The target was the replication-associated protein G2P N-terminal domain-containing protein of Kineobactrum salinum.

Target sequence: MSILPSGELEYDVPKRMQATGTYESKMWVRSQGGDGEGRATELYISGNPAKFLQGHNVFGCELVCDLAAGVVRKILDTVGISSDLTVAQALKGNFSVKRIDITRSFSFASRNEVKAVLSSLAIKSRSRMGRAQTSGGTVYHGKQSRRHTLKFYCKAEELEAGEKHKLPAELEKTPIKEFAETLLRAELTLRSKELIELEKTEGKHFTRRCWMPLL

Starting minibinder sequence: MRELLEKALALLRRARRAASRGDREEARRIMQEAIEIIHEAAEEVEREDYDLYWRLKNLEQFTREIMTVILMTERAVDLVIRFLEAILASQ

This is the structural model for those sequences.
């Protein structure tokens, strides 16, 4: 990010920055191009929008368009650029999605039951991409796929796996941690090649609307 | 906003009692009403306290998730109550 106090156009070179969200969550942002008026012509966002806005990804928080609008607003507020039009465009779904992770959680009575289900999925599940692959307790289908990957894992163990995965300190004593203890997480990653084909088949806004509760 | 959250808390306590009697349909109906109040409370603070806004949005979505993921038991409603109580205690 590069912004001059006067608001002159000298800073409109594409820059990469790390924006800070709720509970010190992070998101990578870069701008591309310039129109000679101190604004980029394109904004690229990489990270977890739900985690950026709500501080964690144990459950979803908003529809994809609302997530995009919220992220853009928070970033623009941080850098002091007012752009009601950019937020309005995000709310209408006027943005490109290069990758999206869609999640669904299943609650069980205990962590042990989650792990038993994972063991069964590792042995018995099959997909069009072949049999399951296991790594670090996670069960994958299409682990090396460039189109989509489906994975299943124990959410509680993911939260324990390291600093980048753990709940923020502000949430450690909340019921969110207790809720997460018994979750099996299914995660479907859709990459740009698959998203382009889906939009050709189902329309530009279909993938954005159909994945809303799981982002 | 505090007045709205106290109303939501009262509703959630009623929902917990309905759940303890096994009246799951009543508990869900009351919790849906509480969600609407929590949503309104979040909207009141969005421009003044963005961090509180997201804590309230977290509460709203947690309530929705609890209603859809597990059976509406007394324990399920209690998780939502404890979350709201923690928010109120921090204000």
């Amino acid at each position: 990010m590069s912004i001059l106090p006067s608001g002159e156009l000298e800073y409109d070179v594409p820059k990469r920055m790390q924006a800070t969200g709720t509970y010190e969550s992070k998101m990578w942002v870069r701008s591309q191009g310039g129109d000679g008026e101190g604004r980029a012509t394109e904004l690229y966002i990489s990270g977890n929008p739900a985690k950026f806005l709500q501080g964690h990804n144990v459950f979803g928080c908003e529809l994809v368009c609302d997530l995009a609008a919220g992220v853009v607003r928070k970033i623009l507020d941080t850098v002091g650029i007012s752009s009601d039009l950019t937020v309005a465009q995000a709310l209408k779904g006027n943005f490109s999605v290069k990758r999206i992770d869609i999640t669904r959680s299943f609650s069980f009575a205990s962590r042990n039951e989650v792990k038993a289900v994972l063991s069964s999925l590792a042995i018995k599940s099959r997909s069009r991409m072949g049999r399951a692959q296991t790594s670090g307790g996670t069960v994958y289908h299409g682990k090396q796929s460039r189109r989509h990957t489906l994975k299943f894992y124990c959410k509680a163990e993911e939260l324990e796996a390291g600093e980048k995965h753990k709940l923020p300190a502000e949430l450690e004593k909340t019921p969110i941690k207790e809720f997460a203890e018994t979750l099996l997480r299914a995660e479907l990653t859709l990459r740009s090649k698959e998203l382009i084909e889906l939009e050709k088949t189902e329309g530009k806004h279909f993938t954005r609307r159909c994945w809303m509760p799981l982002l | 906003m505090r007045e709205l959250l106290e109303k939501a808390l009262a509703l959630l306590r009623r929902a917990r009692r309905a759940a303890s009697r096994g009246d799951r349909e009543e508990a869900r109906r009351i919790m849906q009403e509480a969600i609407e109040i929590i949503h309104e409370a979040a909207e009141e603070v969005e421009r003044e306290d963005y961090d509180l806004y997201w804590r309230l949005k977290n509460l709203e979505q947690f309530t929705r998730e609890i209603m859809t993921v597990i059976l509406m038991t007394e324990r399920a409603v209690d998780l939502v109550i404890r979350f709201l109580e923690a928010i109120l205690a921090s204000q």

All structures and binding outcomes described here were computed rather than measured.

The first mutant combined Asn58 to Asp, in binder helix 3, with Arg82 to Glu, in helix 4; predicted affinity fell sharply relative to the starting sequence. Asn58 had hydrogen-bonded to the target's His56 and Gln54 backbone, and Arg82 had formed a salt bridge with target Glu178. The mutant could not be placed reliably. Charge repulsion at Glu178 was plausible, but either substitution could have been responsible.

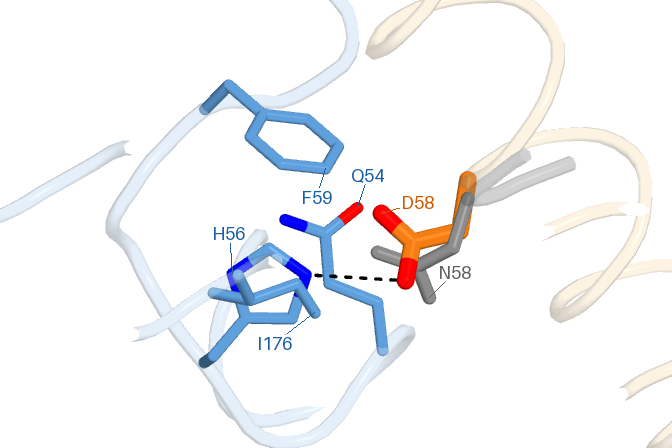
Asn58 to Asp near target Gln54, His56, Phe59 and Ile176, with the old side chain gray, the new one orange and target residues blue. Only one of the repeated predictions is pictured each time, with dashes for its possible hydrogen bonds; the discussion ignores those that don't recur across predictions.

With Ser90 to Glu installed near the end of helix 4, the binder was predicted to bind better, and this became the parent sequence. Serine had made no persistent target contact, and glutamate only grazed target Glu170, which did not explain the gain.

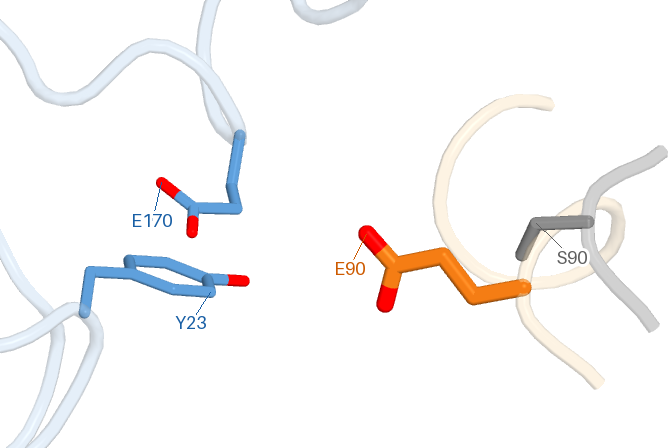
Ser90 to Glu, with target Tyr23 and Glu170.

For Leu79 to Phe, in helix 4, the prediction was weaker binding than the parent sequence. Both side chains packed against target Pro175 and Glu178, so the site may have been sensitive to shape as well as hydrophobicity.

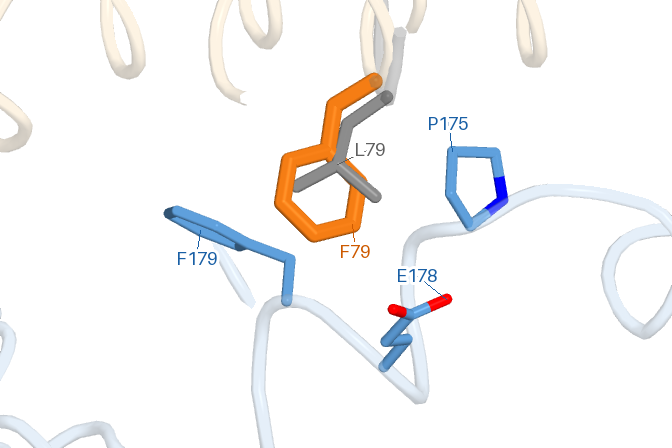
Leu79 to Phe beside target Pro175, Glu178 and Phe179.

The Phe62 to Asn mutant, altered in helix 3, showed a large drop in computed affinity. The aromatic ring had rested against target Phe59, Pro175 and Phe179, and no dependable complex emerged without it. A small polar amide was probably unable to cover this hydrophobic patch.

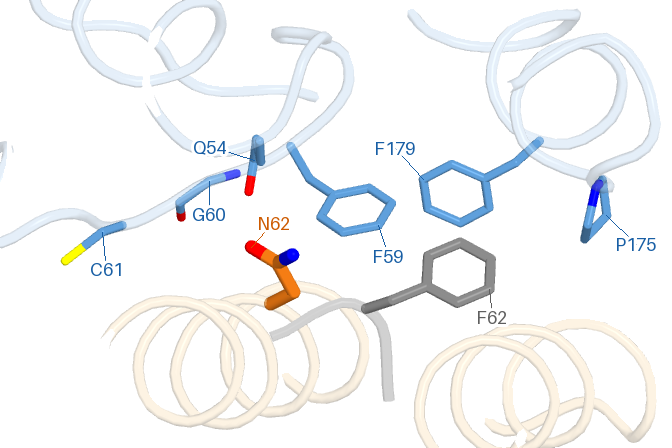
Phe62 to Asn among target residues including Phe59, Pro175 and Phe179.

With Glu46 to Phe in helix 2, predicted binding was about equal to that of the parent sequence, which was retained. Glutamate had only brushed target Arg73 in the parent model. Phenylalanine packed against it and made a backbone hydrogen bond, while binder Trp54 gained contact with target Gly70, all without evident benefit.

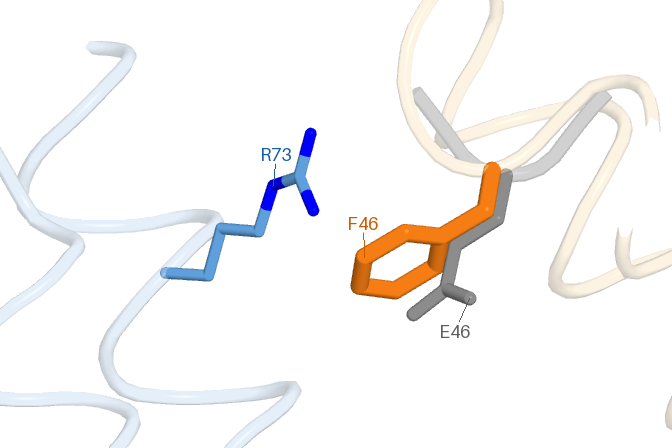
Glu46 to Phe beside target Arg73.

Asn58 to Leu together with Arg82 to Lys was predicted to bind far worse. The binding mode became uncertain. Leucine could not reproduce the side-chain hydrogen bond to target His56, and lysine, although still positive, might not have matched arginine's packing on target Pro175 or its pairing with Glu178.

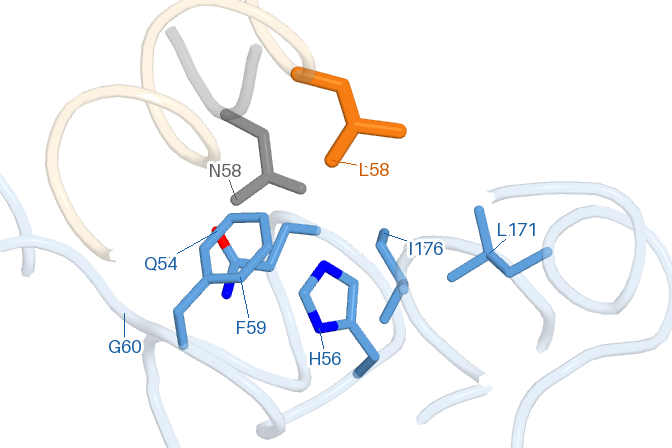
Asn58 to Leu, with target residues including Gln54, His56 and Phe59.

A mutant carrying Phe62 to Gly, Arg75 to Asn and Leu79 to Lys had greatly reduced predicted affinity. Its position on the target was unresolved. The substitutions removed the central aromatic ring and helix 4's salt bridge from Arg75 to target Glu178, and put a charge where leucine had met target Pro175. Their effects could not be separated.

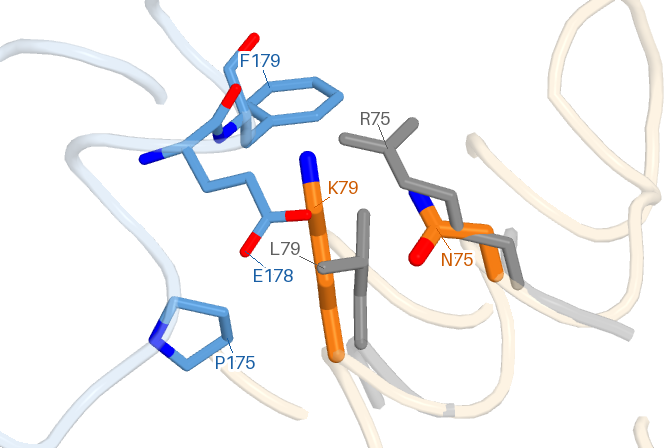
Leu79 to Lys and Arg75 to Asn, overlaid on the parent pose, with target Pro175, Glu178 and Phe179.

With Phe62 to Leu and Arg82 to Met installed, the binder was expected to be far inferior. No trustworthy arrangement was found. Leucine offered less surface than phenylalanine to target Phe59, Pro175 and Phe179, and methionine could form no salt bridge with target Glu178. Either loss might have sufficed.

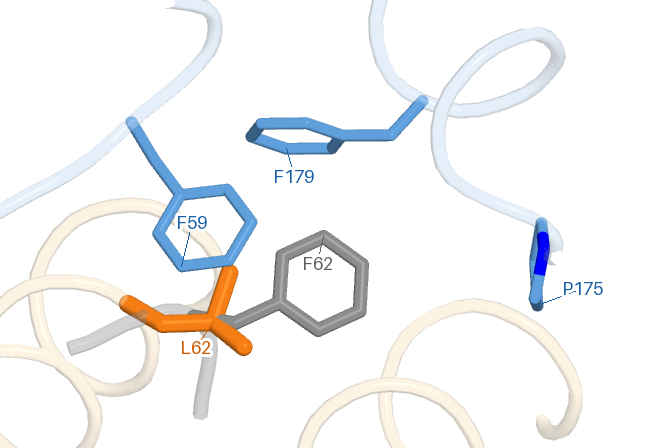
Phe62 to Leu beside target Phe59, Pro175 and Phe179.

For Glu46 to Gly, Leu79 to Ile and Phe83 to Glu together, the prediction was much weaker binding. The complex was poorly defined. Phe83, in helix 4, had packed against target Thr174, Pro175 and Ile176, a largely nonpolar surface likely to disfavor glutamate. However, glycine and β-branched isoleucine could also have weakened their helices.

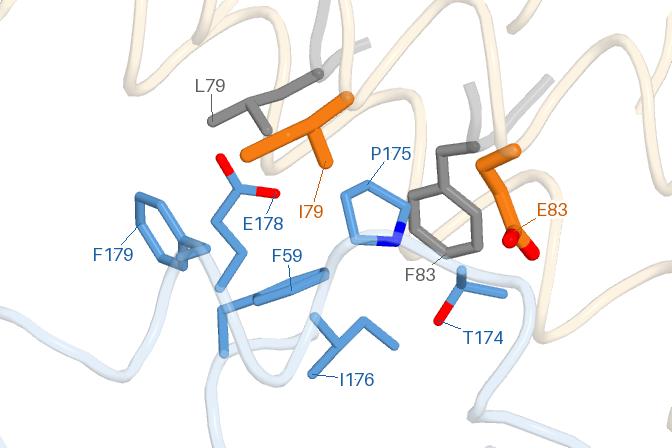
Leu79 to Ile and Phe83 to Glu, overlaid on the parent pose, with target residues including Pro175, Ile176 and Phe179.

The mutant pairing Arg82 to Tyr with Glu90 to Met lost much of its computed affinity. It had no reliable placement. Tyrosine lacked the charge to pair with target Glu178, while methionine displaced the previously favorable glutamate near target Glu170. Every Arg82 replacement had accompanied a large predicted loss, but none had been tested alone.

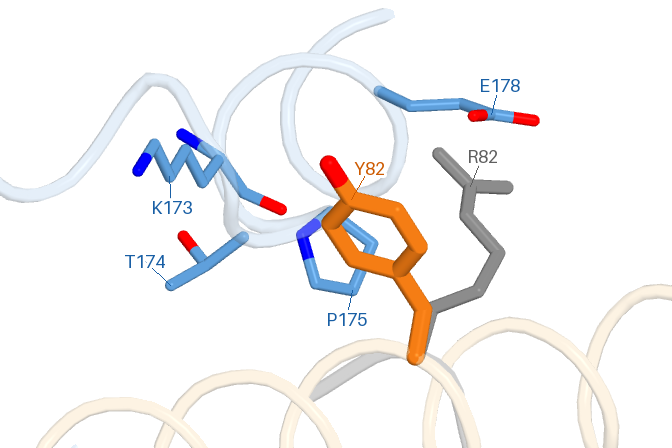
Arg82 to Tyr, overlaid on the parent pose, with target Lys173, Thr174, Pro175 and Glu178.

With Arg75 to Glu alone, the binder was predicted to be far poorer. Arginine had formed a salt bridge with target Glu178, and the mutant yielded no credible complex. Exchanging attraction for repulsion was the likely cause, suggesting that this acidic residue favored a positive partner.

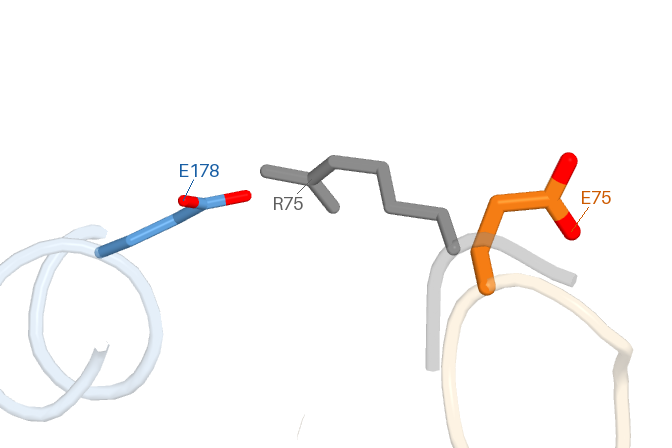
Arg75 to Glu beside target Glu178.

Trp54 to Arg, in helix 3, was judged computationally to weaken binding. Tryptophan had packed against target Leu53 and Cys61, whereas arginine hydrogen-bonded to the Leu53 backbone. The binder shifted, bringing its Ile70 against target Phe106 and its Leu79 against target Phe179. These contacts apparently did not compensate for losing the indole ring.

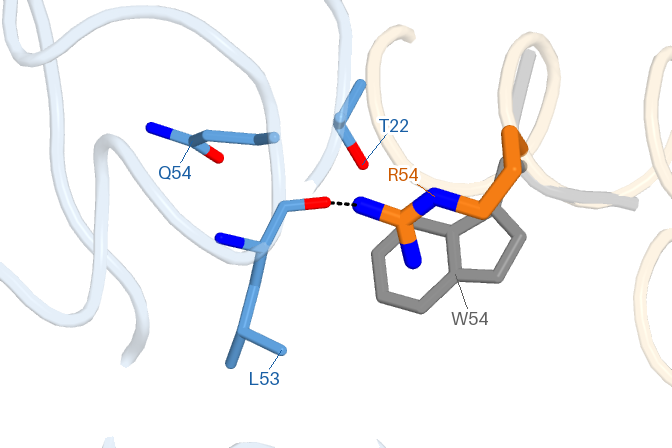
Trp54 to Arg, with the parent overlaid on the new pose, near target Thr22, Leu53 and Gln54.

The Tyr50 to Lys mutant, also altered in helix 3, had lower predicted affinity. Tyrosine had lightly touched target Gly70 and Arg73, while lysine made no lasting contact. Binder Trp54 exchanged its packing on target Cys61 for Thr22, so Tyr50 may have helped to position it.

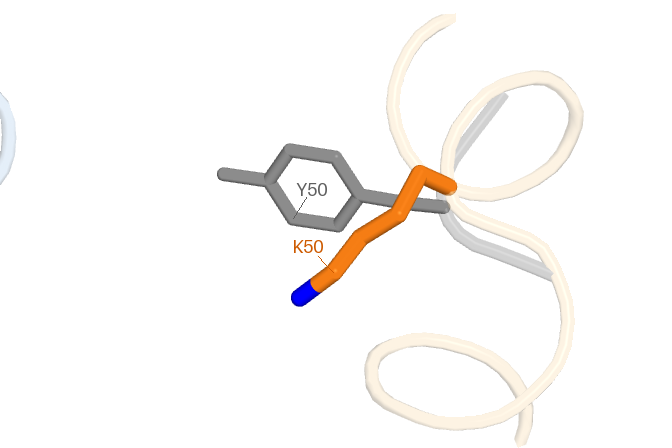
Tyr50 to Lys, with the parent overlaid on the new pose and no target residue close enough to be drawn.

With Tyr50 to Val and Lys57 to His, both in helix 3, the binder was expected to be inferior. Valine just reached target Lys74, and histidine, replacing a lysine with no stable contact in the parent model, grazed target Gln54. Binder Trp54 again lost target Cys61, consistent with a supporting role for tyrosine, although histidine could have contributed.

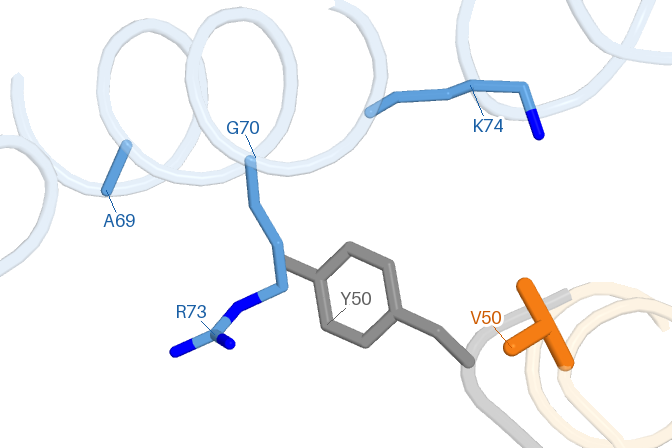
Tyr50 to Val near target Ala69, Gly70, Arg73 and Lys74.

For Arg47 to Glu, in helix 2, combined with Arg75 to Met, the prediction was far weaker binding. The binder's orientation could not be established. Arg47 had made only marginal contact with target Arg73, so losing the salt bridge from Arg75 to target Glu178 was the likelier explanation, though it was not isolated here.

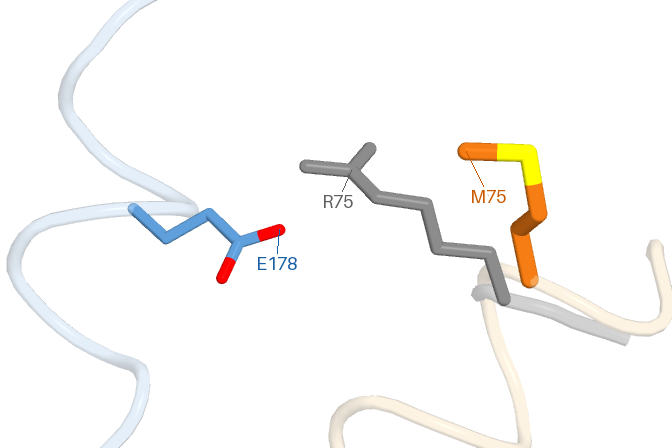
Arg75 to Met beside target Glu178.

The mutant combining Lys57 to Arg, Gln61 to Asn and Val69 to Gln showed a large rise in predicted affinity and became the parent sequence. Arg57 lightly touched target Cys61, and Asn61, in helix 3, kept glutamine's packing on target Phe59 but not Gly60. In the loop after that helix, valine had lacked a steady partner, whereas Gln69 hydrogen-bonded to the backbone of target Ser105 and packed against Phe179. Elsewhere, binder Asp51 met target Thr22, and binder Arg55 packed on target Tyr23 and paired with Glu170. An amide suited the exposed backbone of a target strand, but no single substitution could be credited.

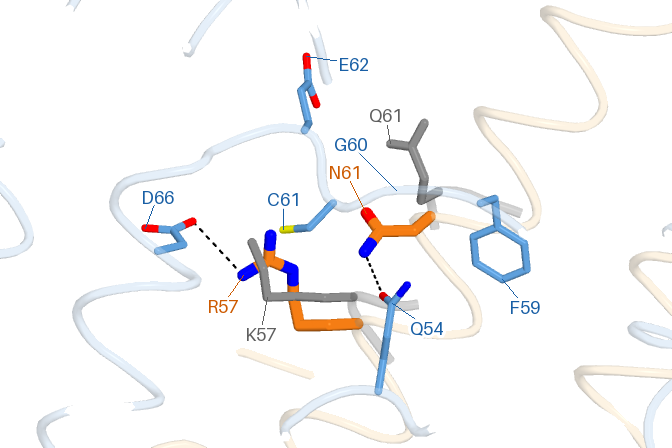
Gln61 to Asn and Lys57 to Arg, with target residues including Phe59, Cys61 and Asp66.

With Arg55 to Glu in helix 3 and Ala76 to Leu in helix 4, the binder was predicted to improve on the new parent sequence, and both were kept. Glu55 gave up arginine's contacts with target Tyr23 and Glu170, while Leu76 reached target Phe179, which alanine had not. Binder Asn58, Asn61 and Phe62 gained packing on target Phe59, Gly60 and Ile176, respectively. Binder Tyr50, Asp51 and Trp54 lost theirs on target Gly70, Thr22 and Cys61. Fuller burial of Phe179 may have outweighed the losses, although neither substitution was tested separately.

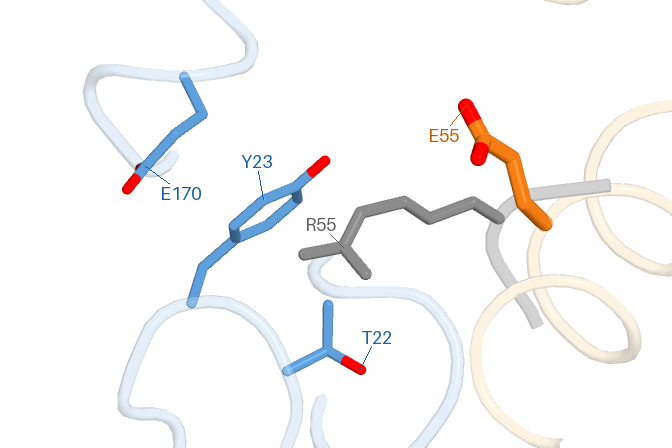
Arg55 to Glu near target Thr22, Tyr23 and Glu170.

This mutant was the best overall, with a confidently modelled interface and far stronger predicted binding than the starting sequence. It carried Arg55 to Glu, Lys57 to Arg, Gln61 to Asn, Val69 to Gln, Ala76 to Leu and Ser90 to Glu.

Final sequence: MRELLEKALALLRRARRAASRGDREEARRIMQEAIEIIHEAAEEVEREDYDLYWELRNLENFTREIMTQILMTERLVDLVIRFLEAILAEQ

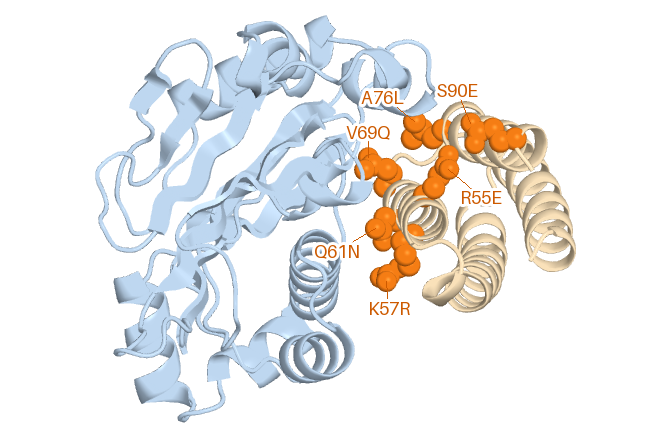
The final complex, with the target pale blue, the binder pale orange and side chains differing from the start shown as orange spheres.

Taken together, the predictions favored close hydrophobic coverage of target Phe59, Pro175, Ile176 and Phe179. Binder Phe62 lay at the center, supported by Ile66, Leu76, Leu79 and Phe83, with Trp54 covering target Leu53 and Tyr50 beside target Arg73. Positive side chains at binder positions 75 and 82 were favored near target Glu178, although only Arg82 retained that salt bridge in the final model. The remaining polar contacts called for amides, with binder Asn58 bonding to target His56 and Gln69 to the backbone of target Ser105 and Ser107, and for complementary charges, with binder Glu46, Asp51 and Arg57 meeting target Arg73, Lys74 and Asp66. Glutamate was preferred to serine at binder position 90, for unclear reasons. The predictions argued against replacing the aromatic residues at binder positions 50, 54 and 62, enlarging Leu79 to phenylalanine, or presenting negative charge to target Glu178.